The target is AdaA, a bifunctional transcriptional activator and DNA repair enzyme from Alicyclobacillus: MIRRDTKFDGKWYIGIVSTGIVCFPSCRSRLPKRENVRVFATLEDALRAGFRPCKRCKPDHPLGQSPDAEVANRVMEIIECRFHESLTLNALADELNMSPYHLQRTFKRFTGVSPAAELQRVRLQRAKERLETTDVPIRDIARHVGYQSASHFSATFRKTFGVSPNDYRSALKNESVRRQRRPNCSSEERHHA

The starting design is a 63-residue minibinder: SAAREAANQALVEVVFPVLEEGPRISPRRRRRFIRRLERMLDDIRPAGVRFVPYILLKYLRAQ

The two are predicted to dock like this:
């Protein structure tokens, strides 16, 4: 059991709110109540959140850091912060001083998806949020999330979500109107007052 | 942050059984966890949700 639990070490981290420590998933420390547990994808995120490294499992020790995990997490960070840029496999690989082949294999082995697939997912996620929360034209949303072609964006969105961006936005507005017909729910009208 | 907290709680509900029970998780519970993780990936969360759901999903499907 213990040897099998190390399978996840370096792939994510466990923060324990009550003690303020961050551990590997395999750590022998007793897991607290579930509401006191936080899951972090990286040690850096846990440290930034105010957790300190466990002295028993030493998740901050250099040998406890998987080189593959570091590569995968670096790519994920780049995508999350720079999804609106032109992020080709070659550009990512060049930035990380890796061959494109090794980068793609490493990222896919660690995450289950290619870097291109994850970039597309993030871009479409951000576009979906903009469709839900703004009236920005579809063409502008596409550009803002990193597509150079509004038609390519719309095709990819439809392939992913089963509806066009326009139809998605229209359906949300119709659903919002339907929900607002419930008795004594006047938040829309009071928003303008 | 409320969405981030909700995503964290959903992950914890899968993480505890995976760490404590591993392969002993019943097929019924494993299928339920798989569906939950799949819904998390389909919901397109804020950028704060990294690849932990993918890693857990890959593990559970391999059982």
């Amino acid at each position: 059991m213990i040897r099998r639990d190390t399978k996840f070490d370096g792939k994510w981290y466990i923060g324990i709110v009550s003690t303020g420590i961050v551990c590997f998933p395999s750590c022998r420390s007793r897991l607290p109540k579930r509401e006191n547990v936080r899951v972090f994808a990286t040690l850096e995120d846990a440290l930034r959140a105010g957790f300190r490294p466990c002295k028993r499992c030493k998740p901050d020790h250099p040998l406890g850091q998987s080189p593959d995990a570091e590569v995968a997490n670096r790519v994920m960070e780049i995508i999350e912060c720079r999804f609106h840029e032109s992020l080709t496999l070659n550009a990512l690989a060049d930035e990380l001083n890796m061959s494109p082949y090794h980068l793609q294999r490493t990222f896919k082995r660690f995450t289950g998806v290619s870097p291109a697939a994850e970039l597309q997912r993030v871009r479409l996620q951000r576009a979906k949020e903009r469709l839900e929360t703004t009236d920005v034209p579809i063409r502008d949303i596409a550009r803002h999330v990193g597509y150079q072609s509004a038609s390519h964006f719309s095709a990819t969105f439809r392939k992913t979500f089963g509806v066009s961006p326009n139809d998605y936005r229209s359906a949300l507005k119709n659903e919002s109107v339907r929900r607002q017909r419930r008795p004594n729910c006047s938040s829309e009208e009071r928003h303008h007052a | 942050s409320a969405a981030r907290e909700a995503a964290n709680q959903a992950l914890v509900e899968v993480v505890f059984p995976v760490l404590e029970e591993g392969p002993r998780i019943s097929p019924r519970r494993r299928r339920r966890f798989i569906r939950r993780l799949e819904r998390m990936l389909d919901d397109i969360r804020p950028a704060g949700v990294r690849f932990v759901p993918y890693i857990l999903l890959k593990y559970l499907r391999a059982q």

The binder's first helix lies along the target's L31, R34, V37, R38 and V39. Its third helix meets the target's F8 and W12, and the loop before that helix reaches target helices bearing M76, E80 and Q125. All structures and binding effects here are computed estimates that only experiments could confirm. Each step mutates the binder and is compared with the working design, the best one so far.

Would E13I with R45K change how the binder binds the target?

Prediction: yes, it binds far more weakly, and no reliable complex emerges. Binder E13, in the first helix, makes a salt bridge with target R34 that isoleucine cannot form, while R45, in the loop, has no steady contact at this stage. The lost charge pair is a plausible cause, but the mutations are not separated. The starting design stays.

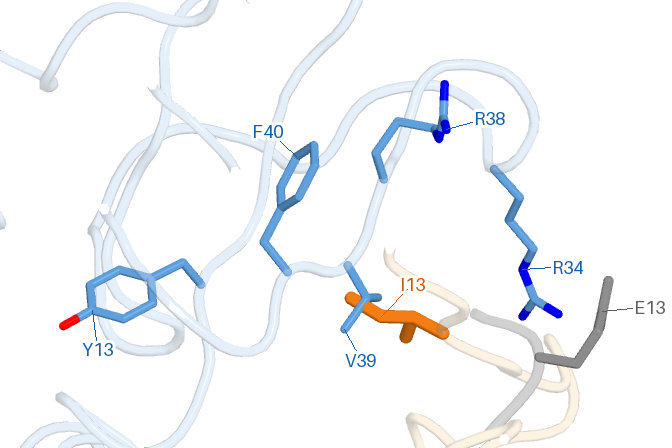
E13I laid onto the earlier pose near target R34 and R38, with the old side chain gray, the new one orange and target residues blue. These views use one predicted model apiece and draw its polar contacts as dashes; a bond that most other predictions lack is treated as absent in the text.

How do N8Q and E13D affect recognition of the target?

Prediction: recognition improves. In the first helix, N8 hydrogen-bonds to the backbone of target V37 and V39. The longer glutamine keeps only the V39 bond, but rests against V39 as well as R38. Binder D13 preserves the salt bridge to target R34 with a shorter side chain. Both mutations enter the working design.

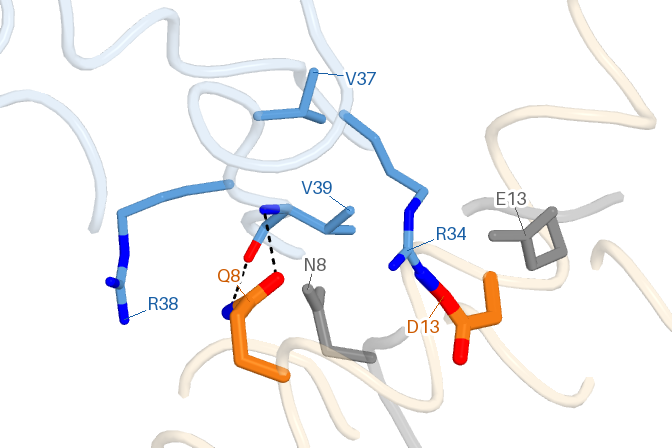
N8Q and E13D beside target R34, V37, R38 and V39.

Is the reversal Q8N affinity-enhancing, affinity-reducing or neutral?

Prediction: affinity-reducing. Asparagine still hydrogen-bonds to the backbone of target V39 but no longer packs against that residue. This suggests that glutamine's extra carbon lets one side chain do both jobs. Q8 stays.

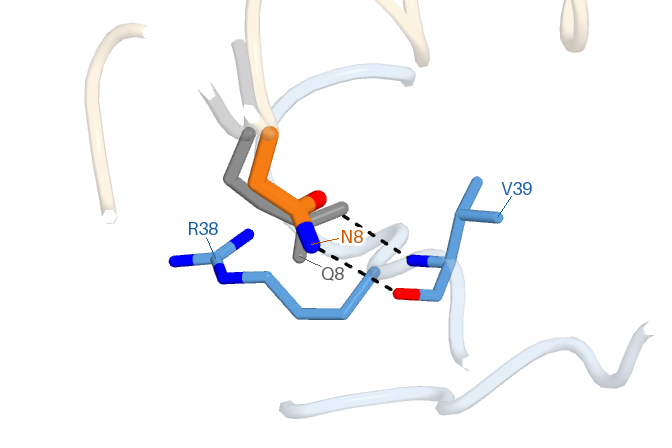
Q8N with target R38 and V39.

Is binding preserved, improved or reduced following F16I?

Prediction: improved. Both side chains reach from the first helix to target L31 and R34. Elsewhere, binder L19 gains contact with target F8, and binder F51 with target F110. A smaller hydrophobic residue may let the surrounding surfaces settle together. I16 is carried forward.

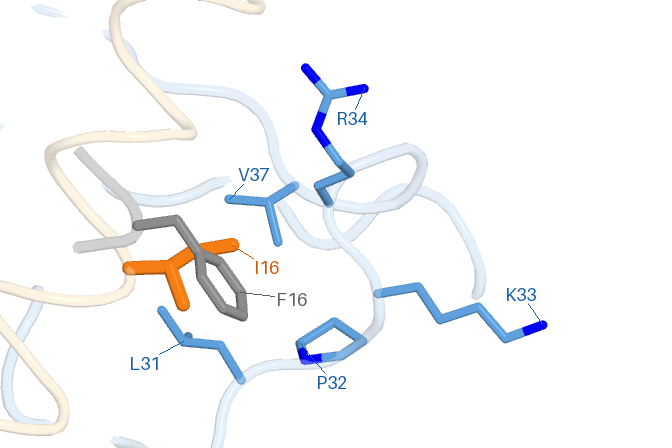
F16I among target L31, P32, R34 and V37.

With I55N, would the binder hold the target more firmly?

Prediction: no, less firmly. From the third helix, I55 touches target F8, K11, W12 and F110. Asparagine keeps K11 and W12 but loses both phenylalanines. A polar amide is probably a poor match for this aromatic patch, and I55 stays.

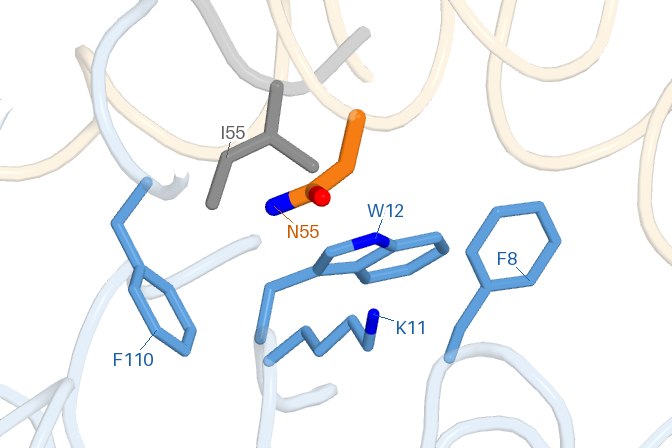
I55N facing target F8, K11, W12 and F110.

Do V18I and A47M make the binder less effective?

Prediction: no, more effective. Position 18, in the first helix, keeps its contact with target F8, now with a larger hydrophobic side chain. Loop position 47 has no steady target contact as either residue. Binder Y54 also picks up target F110. Neither mutation can be credited alone, and both join the working design.

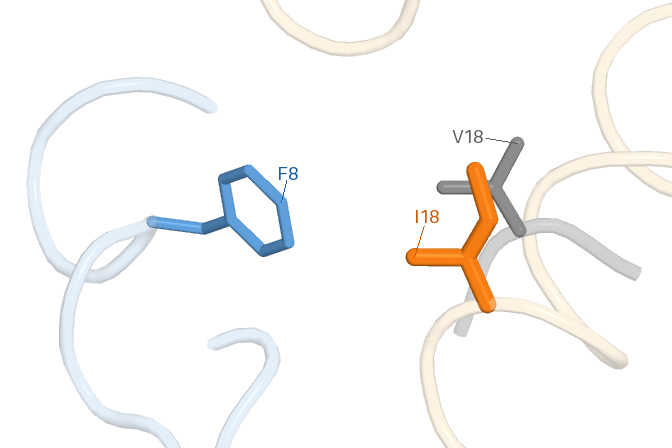
V18I next to target F8.

Would I16T make any difference to binding?

Prediction: yes, binding is much weaker, with no dependable pose. Threonine is branched like isoleucine, but smaller and polar. Since phenylalanine and isoleucine both sit against target L31 and R34, this spot seems to need a hydrophobic side chain. I16 stays.

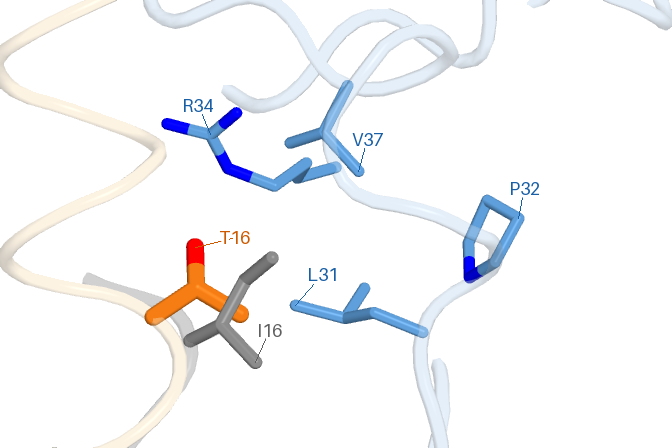
I16T laid onto the earlier pose near target L31, P32, R34 and V37.

What does D13E do to recognition?

Prediction: recognition suffers. The salt bridge to target R34 survives, but contacts change elsewhere: binder L19 loses target I14 and binder F51 loses target T111, while the loop gains backbone hydrogen bonds. The shorter acid may hold the helix in a better position, though the local contacts do not explain the difference. D13 stays.

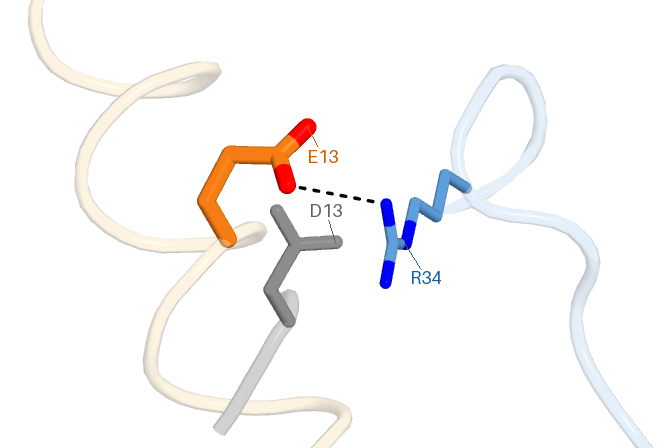
D13E with target R34.

Is the pair Q8N and I55N affinity-enhancing, affinity-reducing or neutral?

Prediction: strongly affinity-reducing. Binder N8 again gives up packing against target V39. Binder N55 touches target F8, K11 and W12 and hydrogen-bonds to the backbone of F110, but that bond apparently cannot make up for the hydrophobic surface lost. Neither mutation is kept.

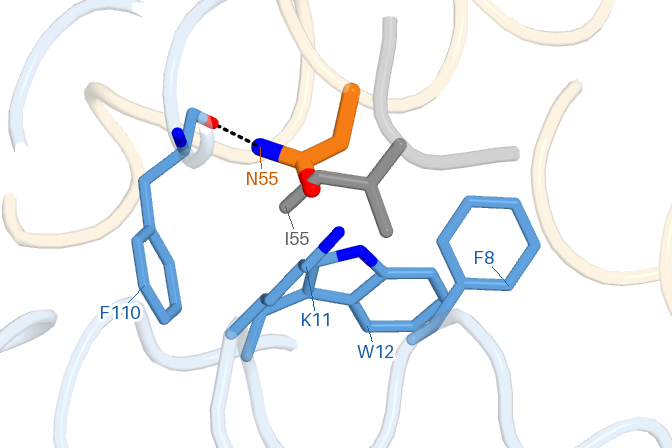
I55N among target F8, K11, W12 and F110.

Do E5Q and Y54L preserve, improve or reduce binding?

Prediction: they reduce it. Removing the charge from E5, in the first helix, ends its salt bridge with target R38. In the third helix, Y54 lies against target F110, T111 and G112, whereas leucine meets T111 and V113. The binder also shifts, and its L19 loses target F8 and I14. Either mutation could be responsible, and both are dropped.

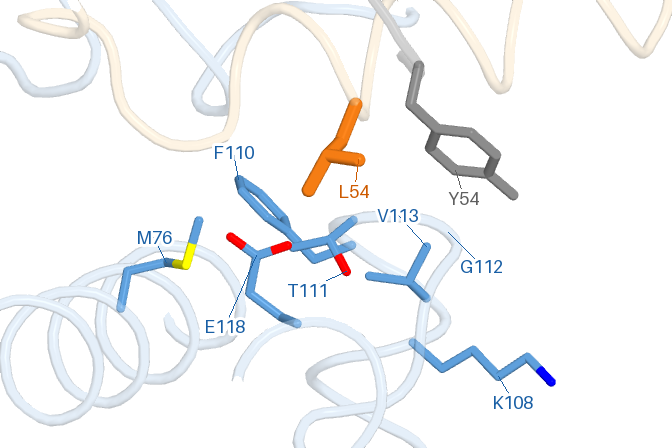
Y54L near target F110, T111, G112 and V113.

Would D13N with I18L give a firmer hold?

Prediction: no, a looser one. Binder N13 trades the salt bridge with target R34 for a hydrogen bond, and L18 makes no steady contact where I18 touches target F8. The pose moves too. Charge and branching may both matter, but this step cannot separate them. The working design is unchanged.

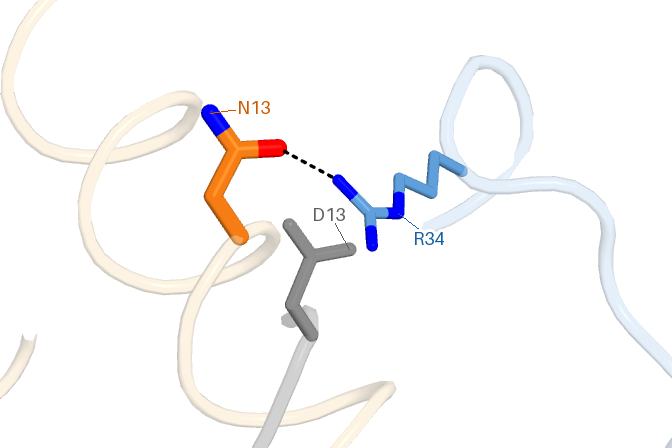
D13N beside target R34.

Does I55N alone make the present working design less effective?

Prediction: yes, far less effective. Asparagine touches target K11 and W12 but loses F8 and F110, and the neighbouring binder Y54 loses F110 too. The large drop needs no second mutation, which supports the idea that this patch favors a nonpolar partner. I55 stays.

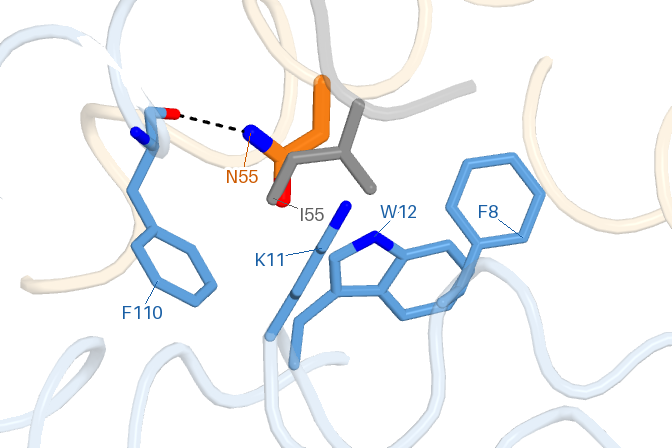
I55N with target F8, K11, W12 and F110.

Would R45L leave the binder binding any differently?

Prediction: yes, far more weakly, and the complex can no longer be placed with confidence. In the working design, binder R45 now lies against target Q125 and forms a salt bridge with E129. Leucine has neither the reach nor the charge for that pairing, which likely explains the loss. R45 stays.

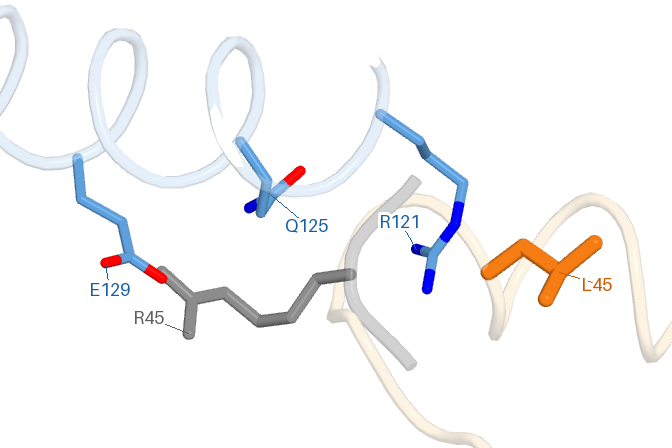
R45L laid onto the earlier pose near target R121, Q125 and E129.

How does recognition respond to Q9E with R45Q?

Prediction: it suffers. Binder Q9, in the first helix, rests on target R34, but glutamate only grazes it despite their opposite charges. Binder Q45 loses both target Q125 and E129. This fits a need for positive charge at 45, although Q9E may contribute. Neither is kept.

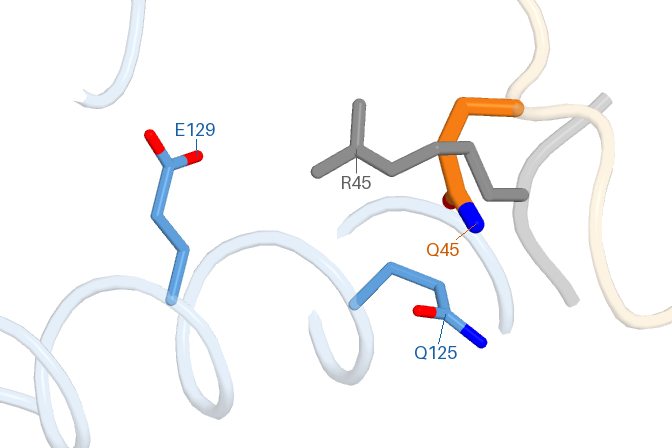
R45Q near target Q125 and E129.

Is E5Q with R50V affinity-enhancing, affinity-reducing or neutral?

Prediction: strongly affinity-reducing, with no trustworthy pose. From the loop, binder R50 touches target A41, hydrogen-bonds to N73 and forms a salt bridge with E80. Valine can make neither polar interaction, and binder Q5 cannot form the salt bridge to target R38. Losing two separate charge pairs may be too much. Both mutations are discarded.

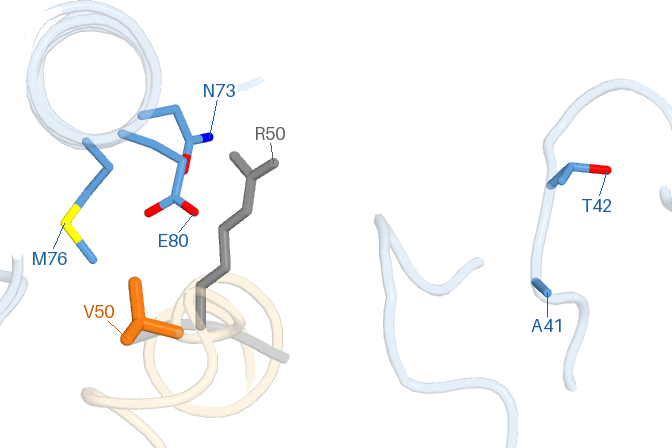
R50V near target A41, N73, M76 and E80.

Is binding preserved, improved or reduced following R50Y and K58E?

Prediction: greatly reduced, again without a reliable complex. Tyrosine lacks the charge to pair with target E80. In the third helix, K58 hydrogen-bonds to the backbone of target R109, and glutamate cannot act as a donor in its place. Their separate effects are unknown, and neither is kept.

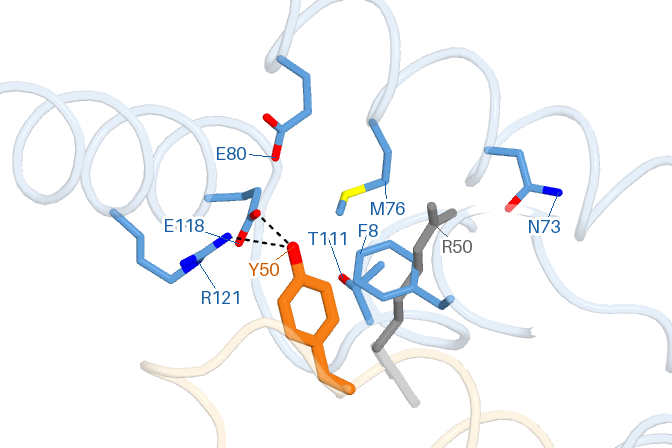
R50Y near target N73, M76, E80 and R121.

The best design overall carries N8Q, E13D, F16I, V18I and A47M. It has a confidently modelled interface and is predicted to bind far better than the start: SAAREAAQQALVDVVIPILEEGPRISPRRRRRFIRRLERMLDDIRPMGVRFVPYILLKYLRAQ

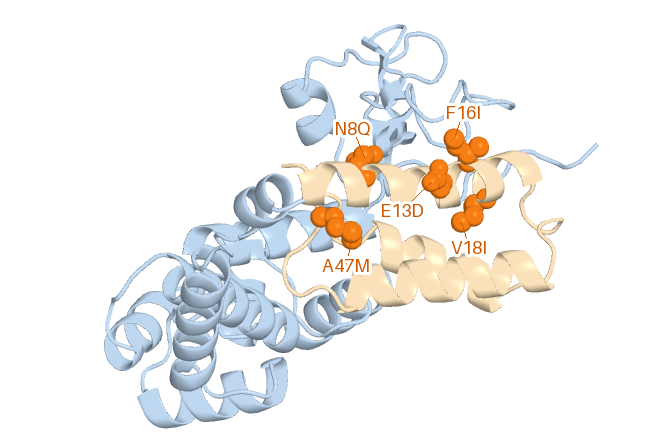
The whole final complex, with the target pale blue, the binder pale orange and side chains that differ from the start as orange spheres.

For this target, the predictions favor hydrophobic packing bordered by well-placed charges. The clearest nonpolar needs are binder I16, against target L31 and R34, and binder I55, against target F8, W12 and F110. Binder I18 and L19 add to the packing around target F8. Length matters among the polar residues: glutamine at binder position 8 does better than asparagine against target V39, and aspartate at 13 does better than glutamate against target R34.

The predictions also favor binder R45 opposite target E129. Binder E5, R50, Y54 and K58, facing target R38, E80, F110 and R109 respectively, look worth keeping, though they change only in paired mutations. Avoid polar side chains at 16 and 55, and avoid removing the charges that pair with the target.